A tyrosine on a strand of competence protein ComGG, from Bacillus subtilis, is the landmark of this site, which stretches across neighbouring strands to a highly charged loop and the end of a helix. The binder is an antibody Fv.

Target sequence: QYISRCMFEKETKELYIGENLLQNGVLLSIRHVLEERKGQEGTQQFLYGRVSYYIHDTSIKEQKEINLRVSTDSGTERTAQIVFDQKQKKLLRWTE

Starting design: VH: QVQLVQSGAEVKKPGSSVKVSCKASGYTFSDYSISWVRQAPGQGLEYLGIISLPVGFTNYNEKFKGRVTITADKSTSTAYMELSSLRSEDTAVYYCARRDIDDDDDDDDIVVWGQGTMVTVSS VL: DVVMTQSPLSLPVTLGQPASISCRSSQSLLSSRGNTYLYWFQQRPGQSPRRLIYKVSNRDSGVPDRFSGSGSGTDFTLKISRVEAEDVGVYYCMQELKGPITFGQGTKLEIK

Predicted structure:
Amino acid sequence: QYISRCMFEKETKELYIGENLLQNGVLLSIRHVLEERKGQEGTQQFLYGRVSYYIHDTSIKEQKEINLRVSTDSGTERTAQIVFDQKQKKLLRWTE
Amino acid sequence: QVQLVQSGAEVKKPGSSVKVSCKASGYTFSDYSISWVRQAPGQGLEYLGIISLPVGFTNYNEKFKGRVTITADKSTSTAYMELSSLRSEDTAVYYCARRDIDDDDDDDDIVVWGQGTMVTVSS
Amino acid sequence: DVVMTQSPLSLPVTLGQPASISCRSSQSLLSSRGNTYLYWFQQRPGQSPRRLIYKVSNRDSGVPDRFSGSGSGTDFTLKISRVEAEDVGVYYCMQELKGPITFGQGTKLEIK
Repeated sequence: QYISRCMFEKETKELYIGENLLQNGVLLSIRHVLEERKGQEGTQQFLYGRVSYYIHDTSIKEQKEINLRVSTDSGTERTAQIVFDQKQKKLLRWTE
Repeated sequence: QVQLVQSGAEVKKPGSSVKVSCKASGYTFSDYSISWVRQAPGQGLEYLGIISLPVGFTNYNEKFKGRVTITADKSTSTAYMELSSLRSEDTAVYYCARRDIDDDDDDDDIVVWGQGTMVTVSS
Repeated sequence: DVVMTQSPLSLPVTLGQPASISCRSSQSLLSSRGNTYLYWFQQRPGQSPRRLIYKVSNRDSGVPDRFSGSGSGTDFTLKISRVEAEDVGVYYCMQELKGPITFGQGTKLEIK
């Protein structure tokens, strides 16, 4: 009973950490596009885990498709794909 | 200290496949991407594609549409490039190269190249 | 794709004389952060390519100061102030601002 409650709270914190890493990854990757940083990829270590992303062109010139992976320090991984329009500076799609 | 060691030279017949390995050492393999580049005799460098190990994503040059497959085995720290339906025009030295990512400092990019693998396609 | 065009493609040079290699890109290589992602590689006979110059003008570790890079926007130059026998090989420019990475055709430097 107490063990089950502790495991549930631990899982909830992992979900929160993973969500924060993913939001940070989306922001970092969009900044990469807007700032025209070198290359098509990036990785950033944060306090609770790590974010990596890969940016590639689409058939629409202003739109970038970005694949992201986040890993918490405890080993939980999440992935996402976004489509970002750099002319409108708008996030068009976010798929998990 | 950082090293990429490739598999040995290969002689292949037209229509067959070749798989070149690239074993990494001196760094955490899963933290960096590996690119593949080739060079036909007397010609320039040609990009084949990349595997991003941090993201788990591959991207290929459209020129090689459907013929190239890039994979990796994290347990052996080894990347692979397989080229199928070989033609005589595929005779080349094939290189793997590690790329530095996310250097916010003065972009001190370090590109480490493997020693090259000669693939000869002849009938 | 960004097209990188080198000239000349063949460069015979007398030992001790200067050499100059031009590289032109089909798009500006200047980023919004103010960096220009143009690189020069040297490939000696029988060897893997080796980076010489990063971001237009910065010499890589162990590269002699007789090598220098310059340029901006779309036009770039690699110069060797005094060619030595060890400089024989093929030189490539490369861009890394826009994916995919693209290389120039190469310039073969030979001693007359």

Every structure and every change in binding described here is computed, and none is measured. Binder residues carry HC for the heavy chain or LC for the light chain, and unmarked residues belong to the target. Numbering runs sequentially along each chain, without an antibody scheme.

In the starting design, which is the first lead, CDR-H2 gathers around that tyrosine, Y54. HC S33 and HC S52 hydrogen-bond to E41, while the light chain meets the charged stretch from E35 to G39.

What happens with HC P54R/I101G and LC G99A?

This design is predicted to bind worse than the start. Originally, HC P54 makes a backbone hydrogen bond to R69, HC I101 rests on E41 and G42, and LC G99 grazes Q40 and D57. The new complex is too uncertain to interpret, though an arginine near R69 may be repelled, and glycine gives up the isoleucine's packing.

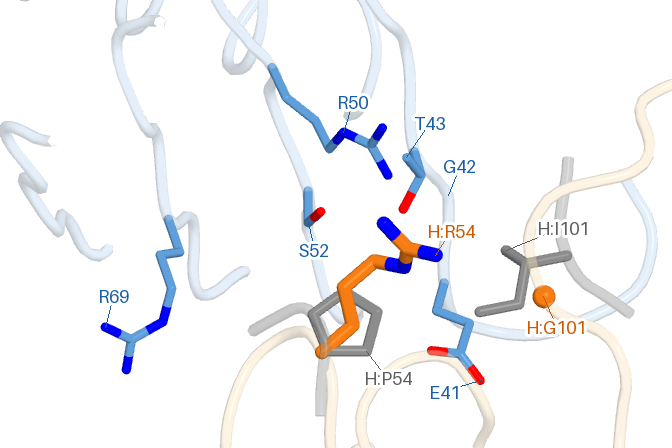
HC P54R/I101G is shown near target E41, G42 and R69, with old side chains gray, new ones orange and target residues blue. Here and below, any dashes link polar atoms that lie close in one sampled model; the discussion ignores those that don't recur across predictions.

How does HC S33N/V55Q/I101E fare?

It is also predicted to bind worse. HC S33 normally bonds to E41, HC I101 lies against the same glutamate, and HC V55 nestles among target S52, Y53, Y54 and N67. No reliable pose emerges, but placing an acid beside E41 and replacing a compact hydrophobic group are both plausible costs.

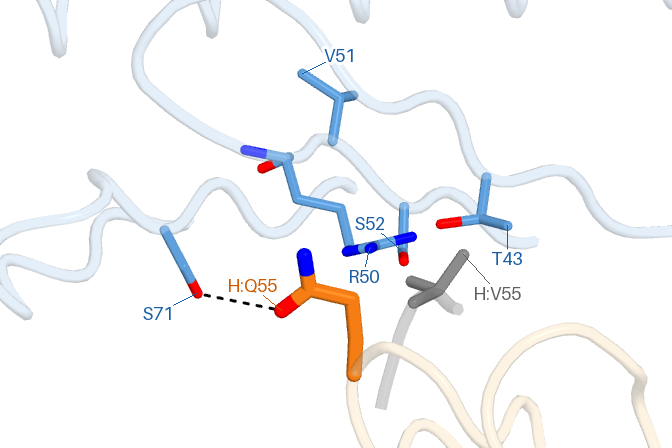
HC V55Q appears with target R50, V51 and S52, with the old binder laid onto the new pose.

What about HC D31Q/S52K with LC S32H?

Predicted binding is again worse. HC D31 had a salt bridge to R50, HC S52 met E41 and Y54, and LC S32 bonded to the backbone of L34 and E35. The new contacts are unresolved, but glutamine lacks the charge for that bridge, and larger residues may not fit where the serines sit.

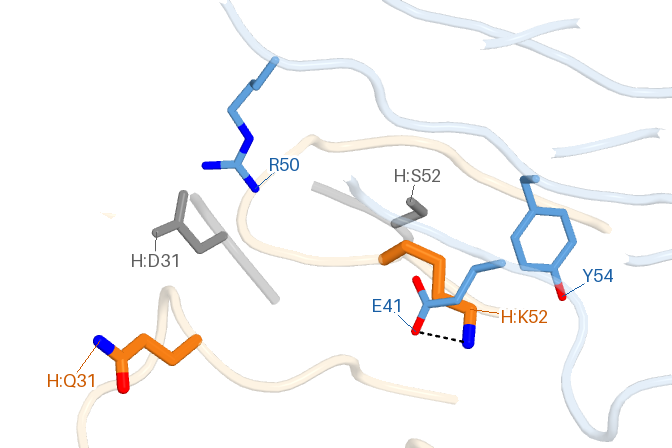
HC D31Q/S52K is drawn beside target E41, R50 and Y54.

Does LC L30V alone make a difference?

The design is predicted to bind about as well as the start, which remains the current lead. Leucine and valine both merely brush E36 from CDR-L1, so this side chain seems peripheral. Contacts shift elsewhere without a net benefit.

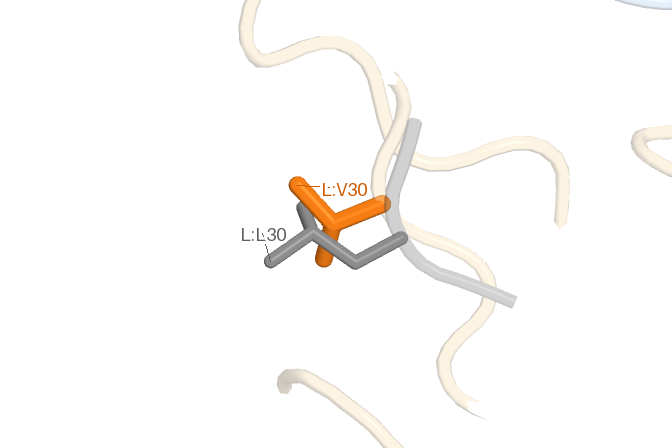
LC L30V is shown with no target residue close enough to draw.

What follows from HC S52V/D109Q and LC S31K?

The prediction is for worse binding, with no dependable placement of the binder. Valine lacks the hydroxyl that HC S52 offers E41, and glutamine cannot reproduce the salt bridge from HC D109 to K38. LC S31, which leans on E36, also becomes much longer. Any of these could be responsible.

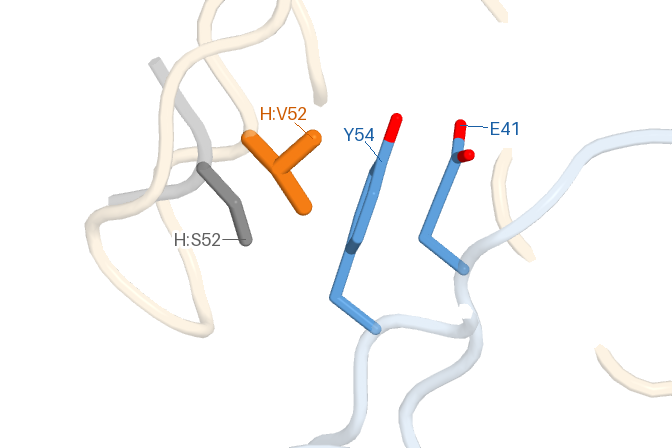
HC S52V is seen with target E41 and Y54.

How do HC F57H/I110P and LC G99A compare with the current lead?

Predicted binding is essentially unchanged, so none is kept. HC F57 packs against Y54, H56 and N67, whereas histidine leaves Y54 and adds hydrogen bonds to the other two. LC A99 settles against Q40, which glycine only skimmed, and HC position 110 has no lasting contact either way. Elsewhere, a salt bridge to K38 appears and the one to R50 disappears, so gains and losses may cancel.

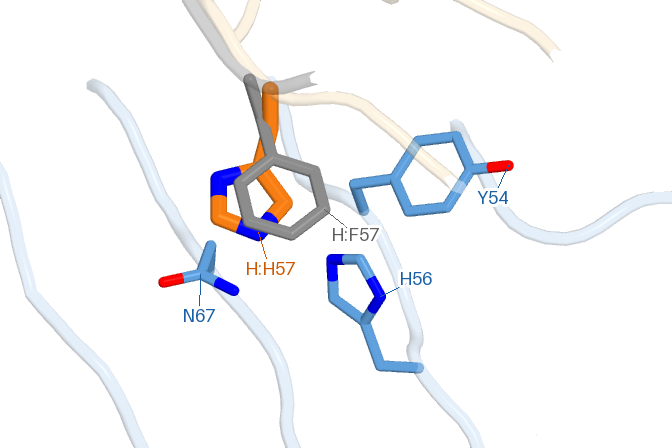
HC F57H is shown among target Y54, H56 and N67.

And HC F57H/I101P with LC S31G?

This design is predicted to bind slightly better and becomes the current lead. Here HC H57 retains the packing on Y54, H56 and N67 while hydrogen-bonding to the latter two, as a ring with polar nitrogens can. HC P101 keeps E41 but releases G42, and LC G31 largely withdraws from E36. The added bonds or a stiffer CDR-H3 could explain the small gain, but neither is tested alone.

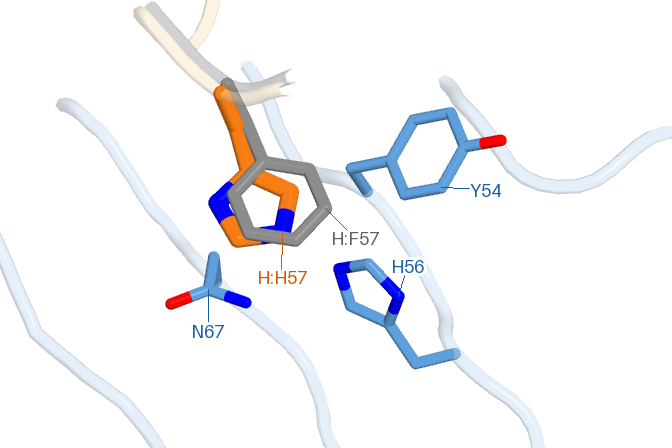
Target Y54, H56 and N67 surround HC F57H.

What does HC D31T/S33D/P101D do?

It is predicted to bind far worse than the current lead. HC D31 had paired with R50, while HC S33 and HC P101 both touched E41. Although the resulting pose is unreliable, two new carboxylates aimed at a glutamate suggest repulsion, compounded by the loss of a partner for R50.

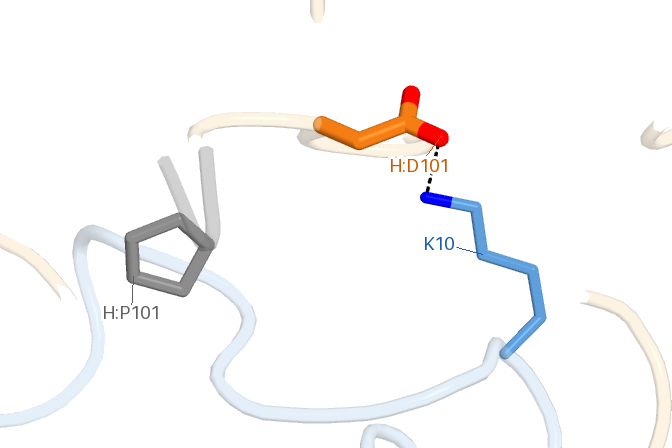
HC P101D appears near target K10, with the old binder superimposed on the new pose.

Where do HC N59T and LC S32T/G99N take the design?

Far worse binding is predicted. In the current lead, HC N59 hydrogen-bonds to Y54 and H56, LC S32 bonds to the E35 backbone, and LC G99 sits at the fringe of Q40 and D57. Branched threonines might disturb those bonds, but there is no trustworthy structure to confirm it.

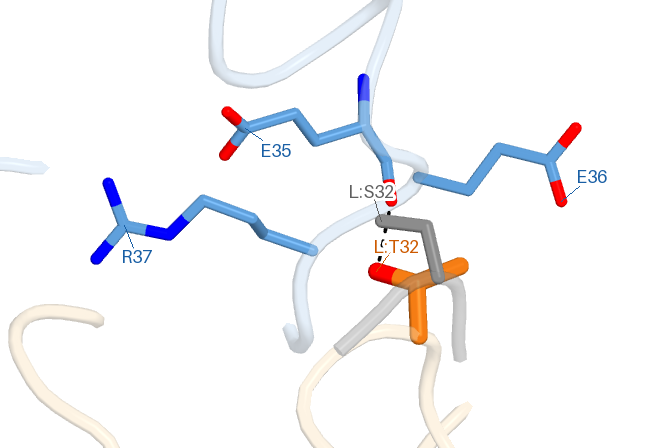
LC S32T is drawn with target E35, E36 and R37.

What comes of HC D103T/D104E and LC G99A?

The design is predicted to bind better, and all three substitutions carry forward. Neither CDR-H3 aspartate held the target steadily. Now HC T103 makes a backbone hydrogen bond to R37, while HC E104 forms a salt bridge with R31, packs against L28 and Q44, and makes a backbone hydrogen bond to Q44. Glutamate's extra methylene plausibly supplies the reach to the helix. Neighbouring HC D102 also gains contacts with H32 and R37. LC A99 again rests on Q40, as it did in an earlier design with no net gain, which points tentatively to the heavy-chain pair.

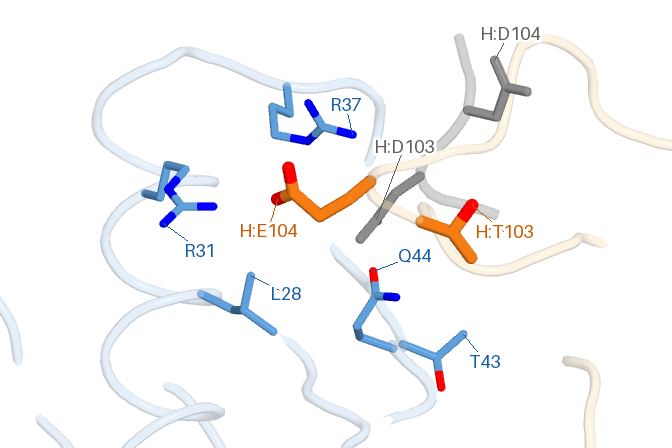
HC D103T/D104E is shown with target L28, R31, R37 and Q44, with the old binder laid onto the new pose.

How does the binder respond to HC P101D/E104Y and LC E96D?

It is predicted to bind far worse, and its position becomes uncertain. HC P101 had covered E41, G42 and T43, and LC E96 had shared a main-chain hydrogen bond with G39. Likely liabilities are another acid beside E41 and a tyrosine that cannot replace the charge pairing of HC E104 with R31.

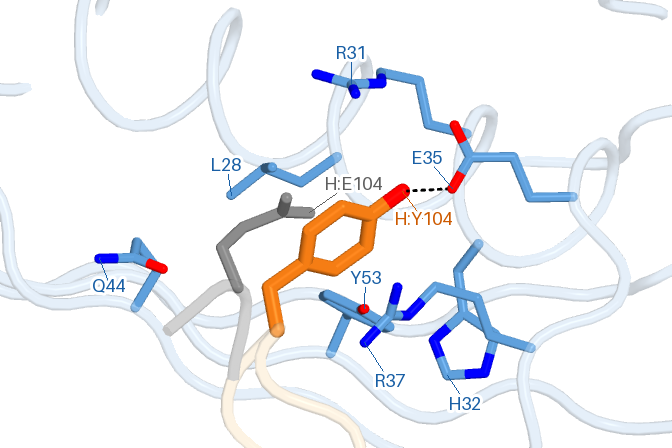
HC E104Y is pictured with target L28, R31, R37 and Q44.

What is the effect of HC H57N with LC R33D/A99N?

Binding is predicted to be far worse. HC H57 had packed against and bonded to H56, and LC A99 had touched Q40. LC R33 lay near the like-charged R37, but it paired with E35 in the starting design, so an aspartate may simply exchange one repulsion for another. The new arrangement is too doubtful to settle the cause.

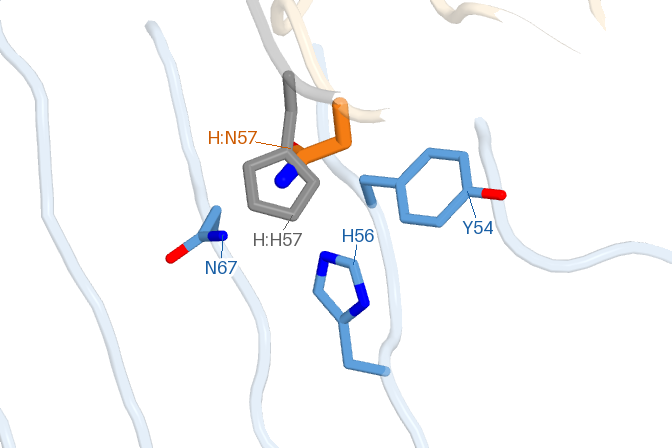
HC H57N is seen beside target Y54, H56 and N67.

What if HC L53D is combined with LC L30Y/Y37W?

This combination is predicted to bind far worse. HC L53 and LC L30 had only glancing contacts, with R69 and E36 respectively, while LC Y37 lay against K38. Bulkier aromatics might crowd CDR-L1, but without a credible pose the contacts offer little explanation.

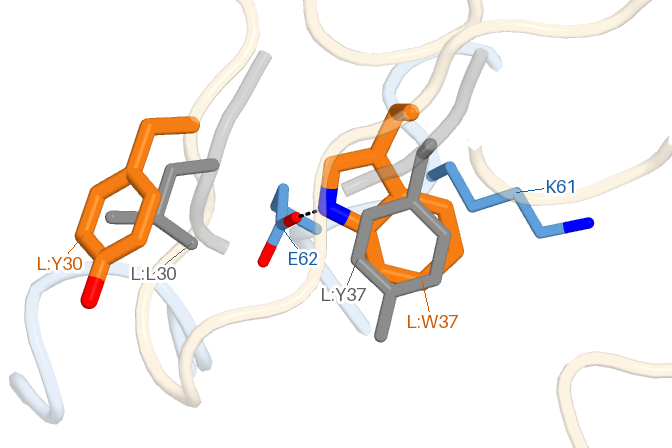
LC L30Y/Y37W appears with target K61 and E62, with the old binder overlaid on the new pose.

How do HC D102P and LC L30V/K98R turn out?

Together they are predicted to bind better, giving a new current lead. HC P102 gives up the aspartate's contacts with H32 and R37, packs against E41 and preserves a main-chain bond to T43. HC E104 takes over the salt bridge to R37. LC R98 forms a salt bridge with E36, which lysine was scarcely reaching, and LC E96 gains one with K38. LC L30V was neutral alone earlier, so the proline, the arginine or both probably account for the gain.

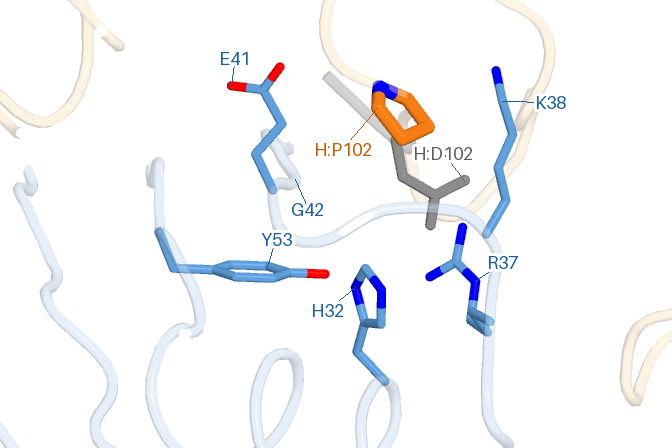
HC D102P is shown with target H32, R37, K38 and E41.

Does HC H57F/P102W with LC R33N change the picture?

Predicted binding stays about level, and the current lead stands. HC F57 trades the hydrogen bond to H56 for broader packing that includes Y54 and N67. HC W102 reaches H32 and R37 and keeps the main-chain bond to T43. LC N33 replaces a salt bridge to E35 with a backbone bond and removes the positive charge near R37. These exchanges appear to balance.

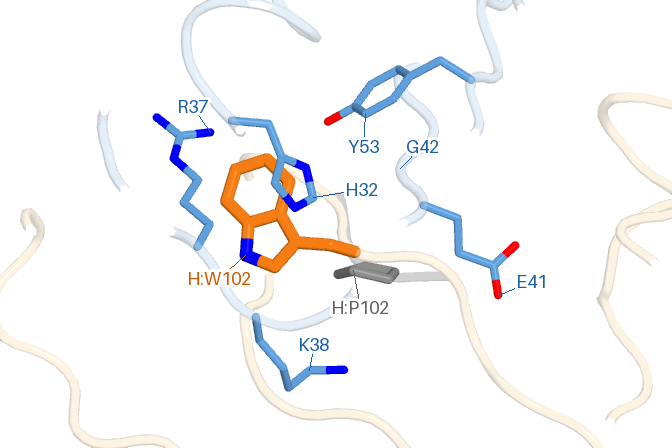
HC P102W is drawn among target H32, R37, K38 and E41.

What results from HC P102D/E104D and LC R33K?

The design is predicted to bind worse. HC D104 loses the glutamate's packing on L28 and its salt bridges to R31 and R37, and HC D102 hardly reaches T43. LC K33 maintains the bridge to E35, though LC E96 lets go of K38. Since an earlier lead accommodated HC D102, the shorter acid at HC position 104 is the likeliest cause, although it is not isolated.

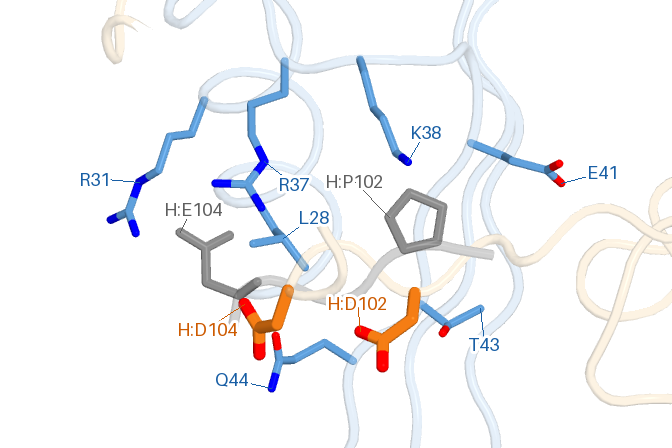
HC P102D/E104D is shown near target L28, R31, R37 and T43.

What does HC P102L do by itself?

It is predicted to bind about the same, so proline stays. Leucine contacts H32, R37 and K38 and retains the main-chain bond to T43, while HC E104 slips off L28. With leucine and tryptophan both accommodated, the backbone at this position may matter more than the size of its side chain.

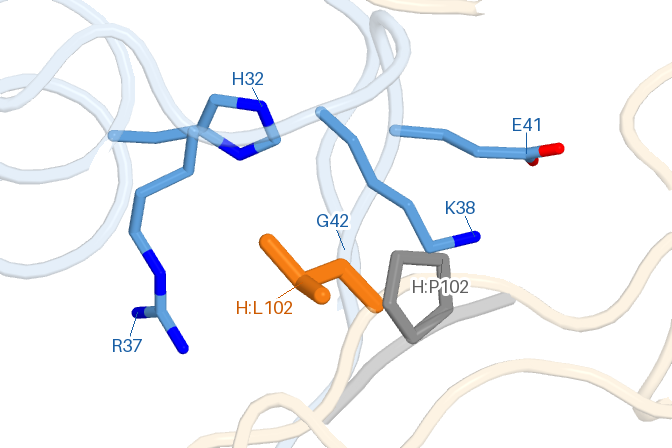
HC P102L is pictured beside target H32, R37, K38 and E41.

And what of LC I101P?

Better binding is predicted, and the substitution is kept. Neither isoleucine nor proline at this CDR-L3 position touches the target consistently, so direct contacts do not explain the gain. Proline may steady the loop that presents LC E96, LC R98 and LC A99.

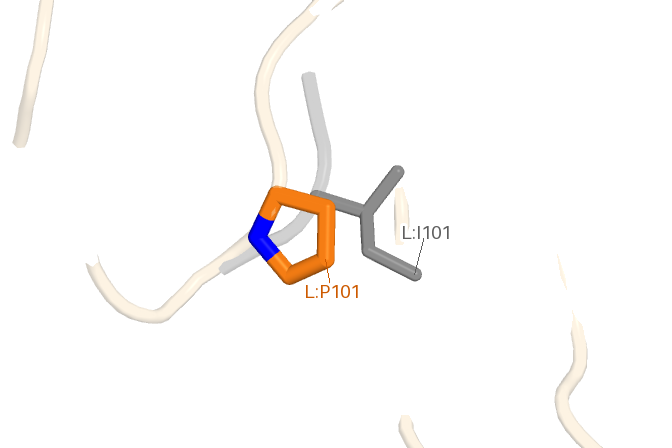
LC I101P is shown without target residues, as none lies close enough.

This design is the best overall, carrying HC F57H/I101P/D102P/D103T/D104E and LC L30V/S31G/K98R/G99A/I101P. It is predicted to bind far better than the start, with moderate confidence in the modelled interface.

Final design: VH: QVQLVQSGAEVKKPGSSVKVSCKASGYTFSDYSISWVRQAPGQGLEYLGIISLPVGHTNYNEKFKGRVTITADKSTSTAYMELSSLRSEDTAVYYCARRDPPTEDDDDDIVVWGQGTMVTVSS VL: DVVMTQSPLSLPVTLGQPASISCRSSQSLVGSRGNTYLYWFQQRPGQSPRRLIYKVSNRDSGVPDRFSGSGSGTDFTLKISRVEAEDVGVYYCMQELRAPPTFGQGTKLEIK

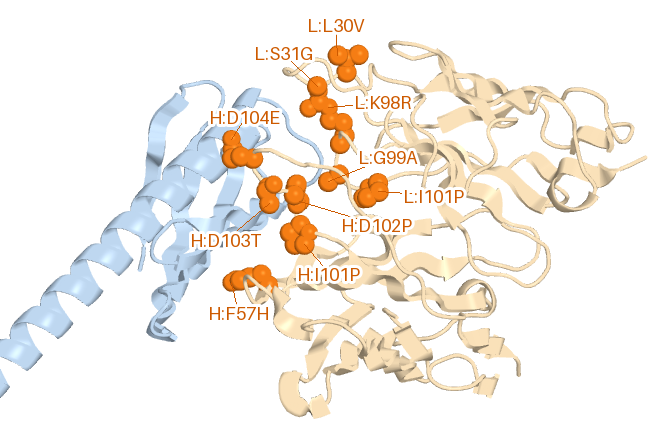
The whole final complex is shown with the target pale blue, the binder pale orange and the side chains that differ from the start as orange spheres.

What, then, does this target want from a binder?

The predictions favor a CDR-H3 that lies along E41 to T43 and extends a glutamate from HC position 104 toward L28, R31 and R37. Proline suits HC position 101, while HC position 102 accepts proline or a larger hydrophobic residue that preserves the backbone bond to T43. Around Y54, they favor compact HC V55 and a ring, histidine or phenylalanine, at HC position 57, with small serines at HC positions 33 and 52 near E41.

Elsewhere the preferred designs match charges: HC D31 with R50, HC D109 and LC E96 with K38, and LC R98 with E36. Alanine at LC position 99 fits against Q40, and proline at LC position 101 appears to help indirectly. The predictions disfavor designs that put acids beside E41, shorten or neutralize HC E104, or enlarge the serines at HC positions 33 and 52 and LC position 32, although each of these warnings rests on substitutions made in combination.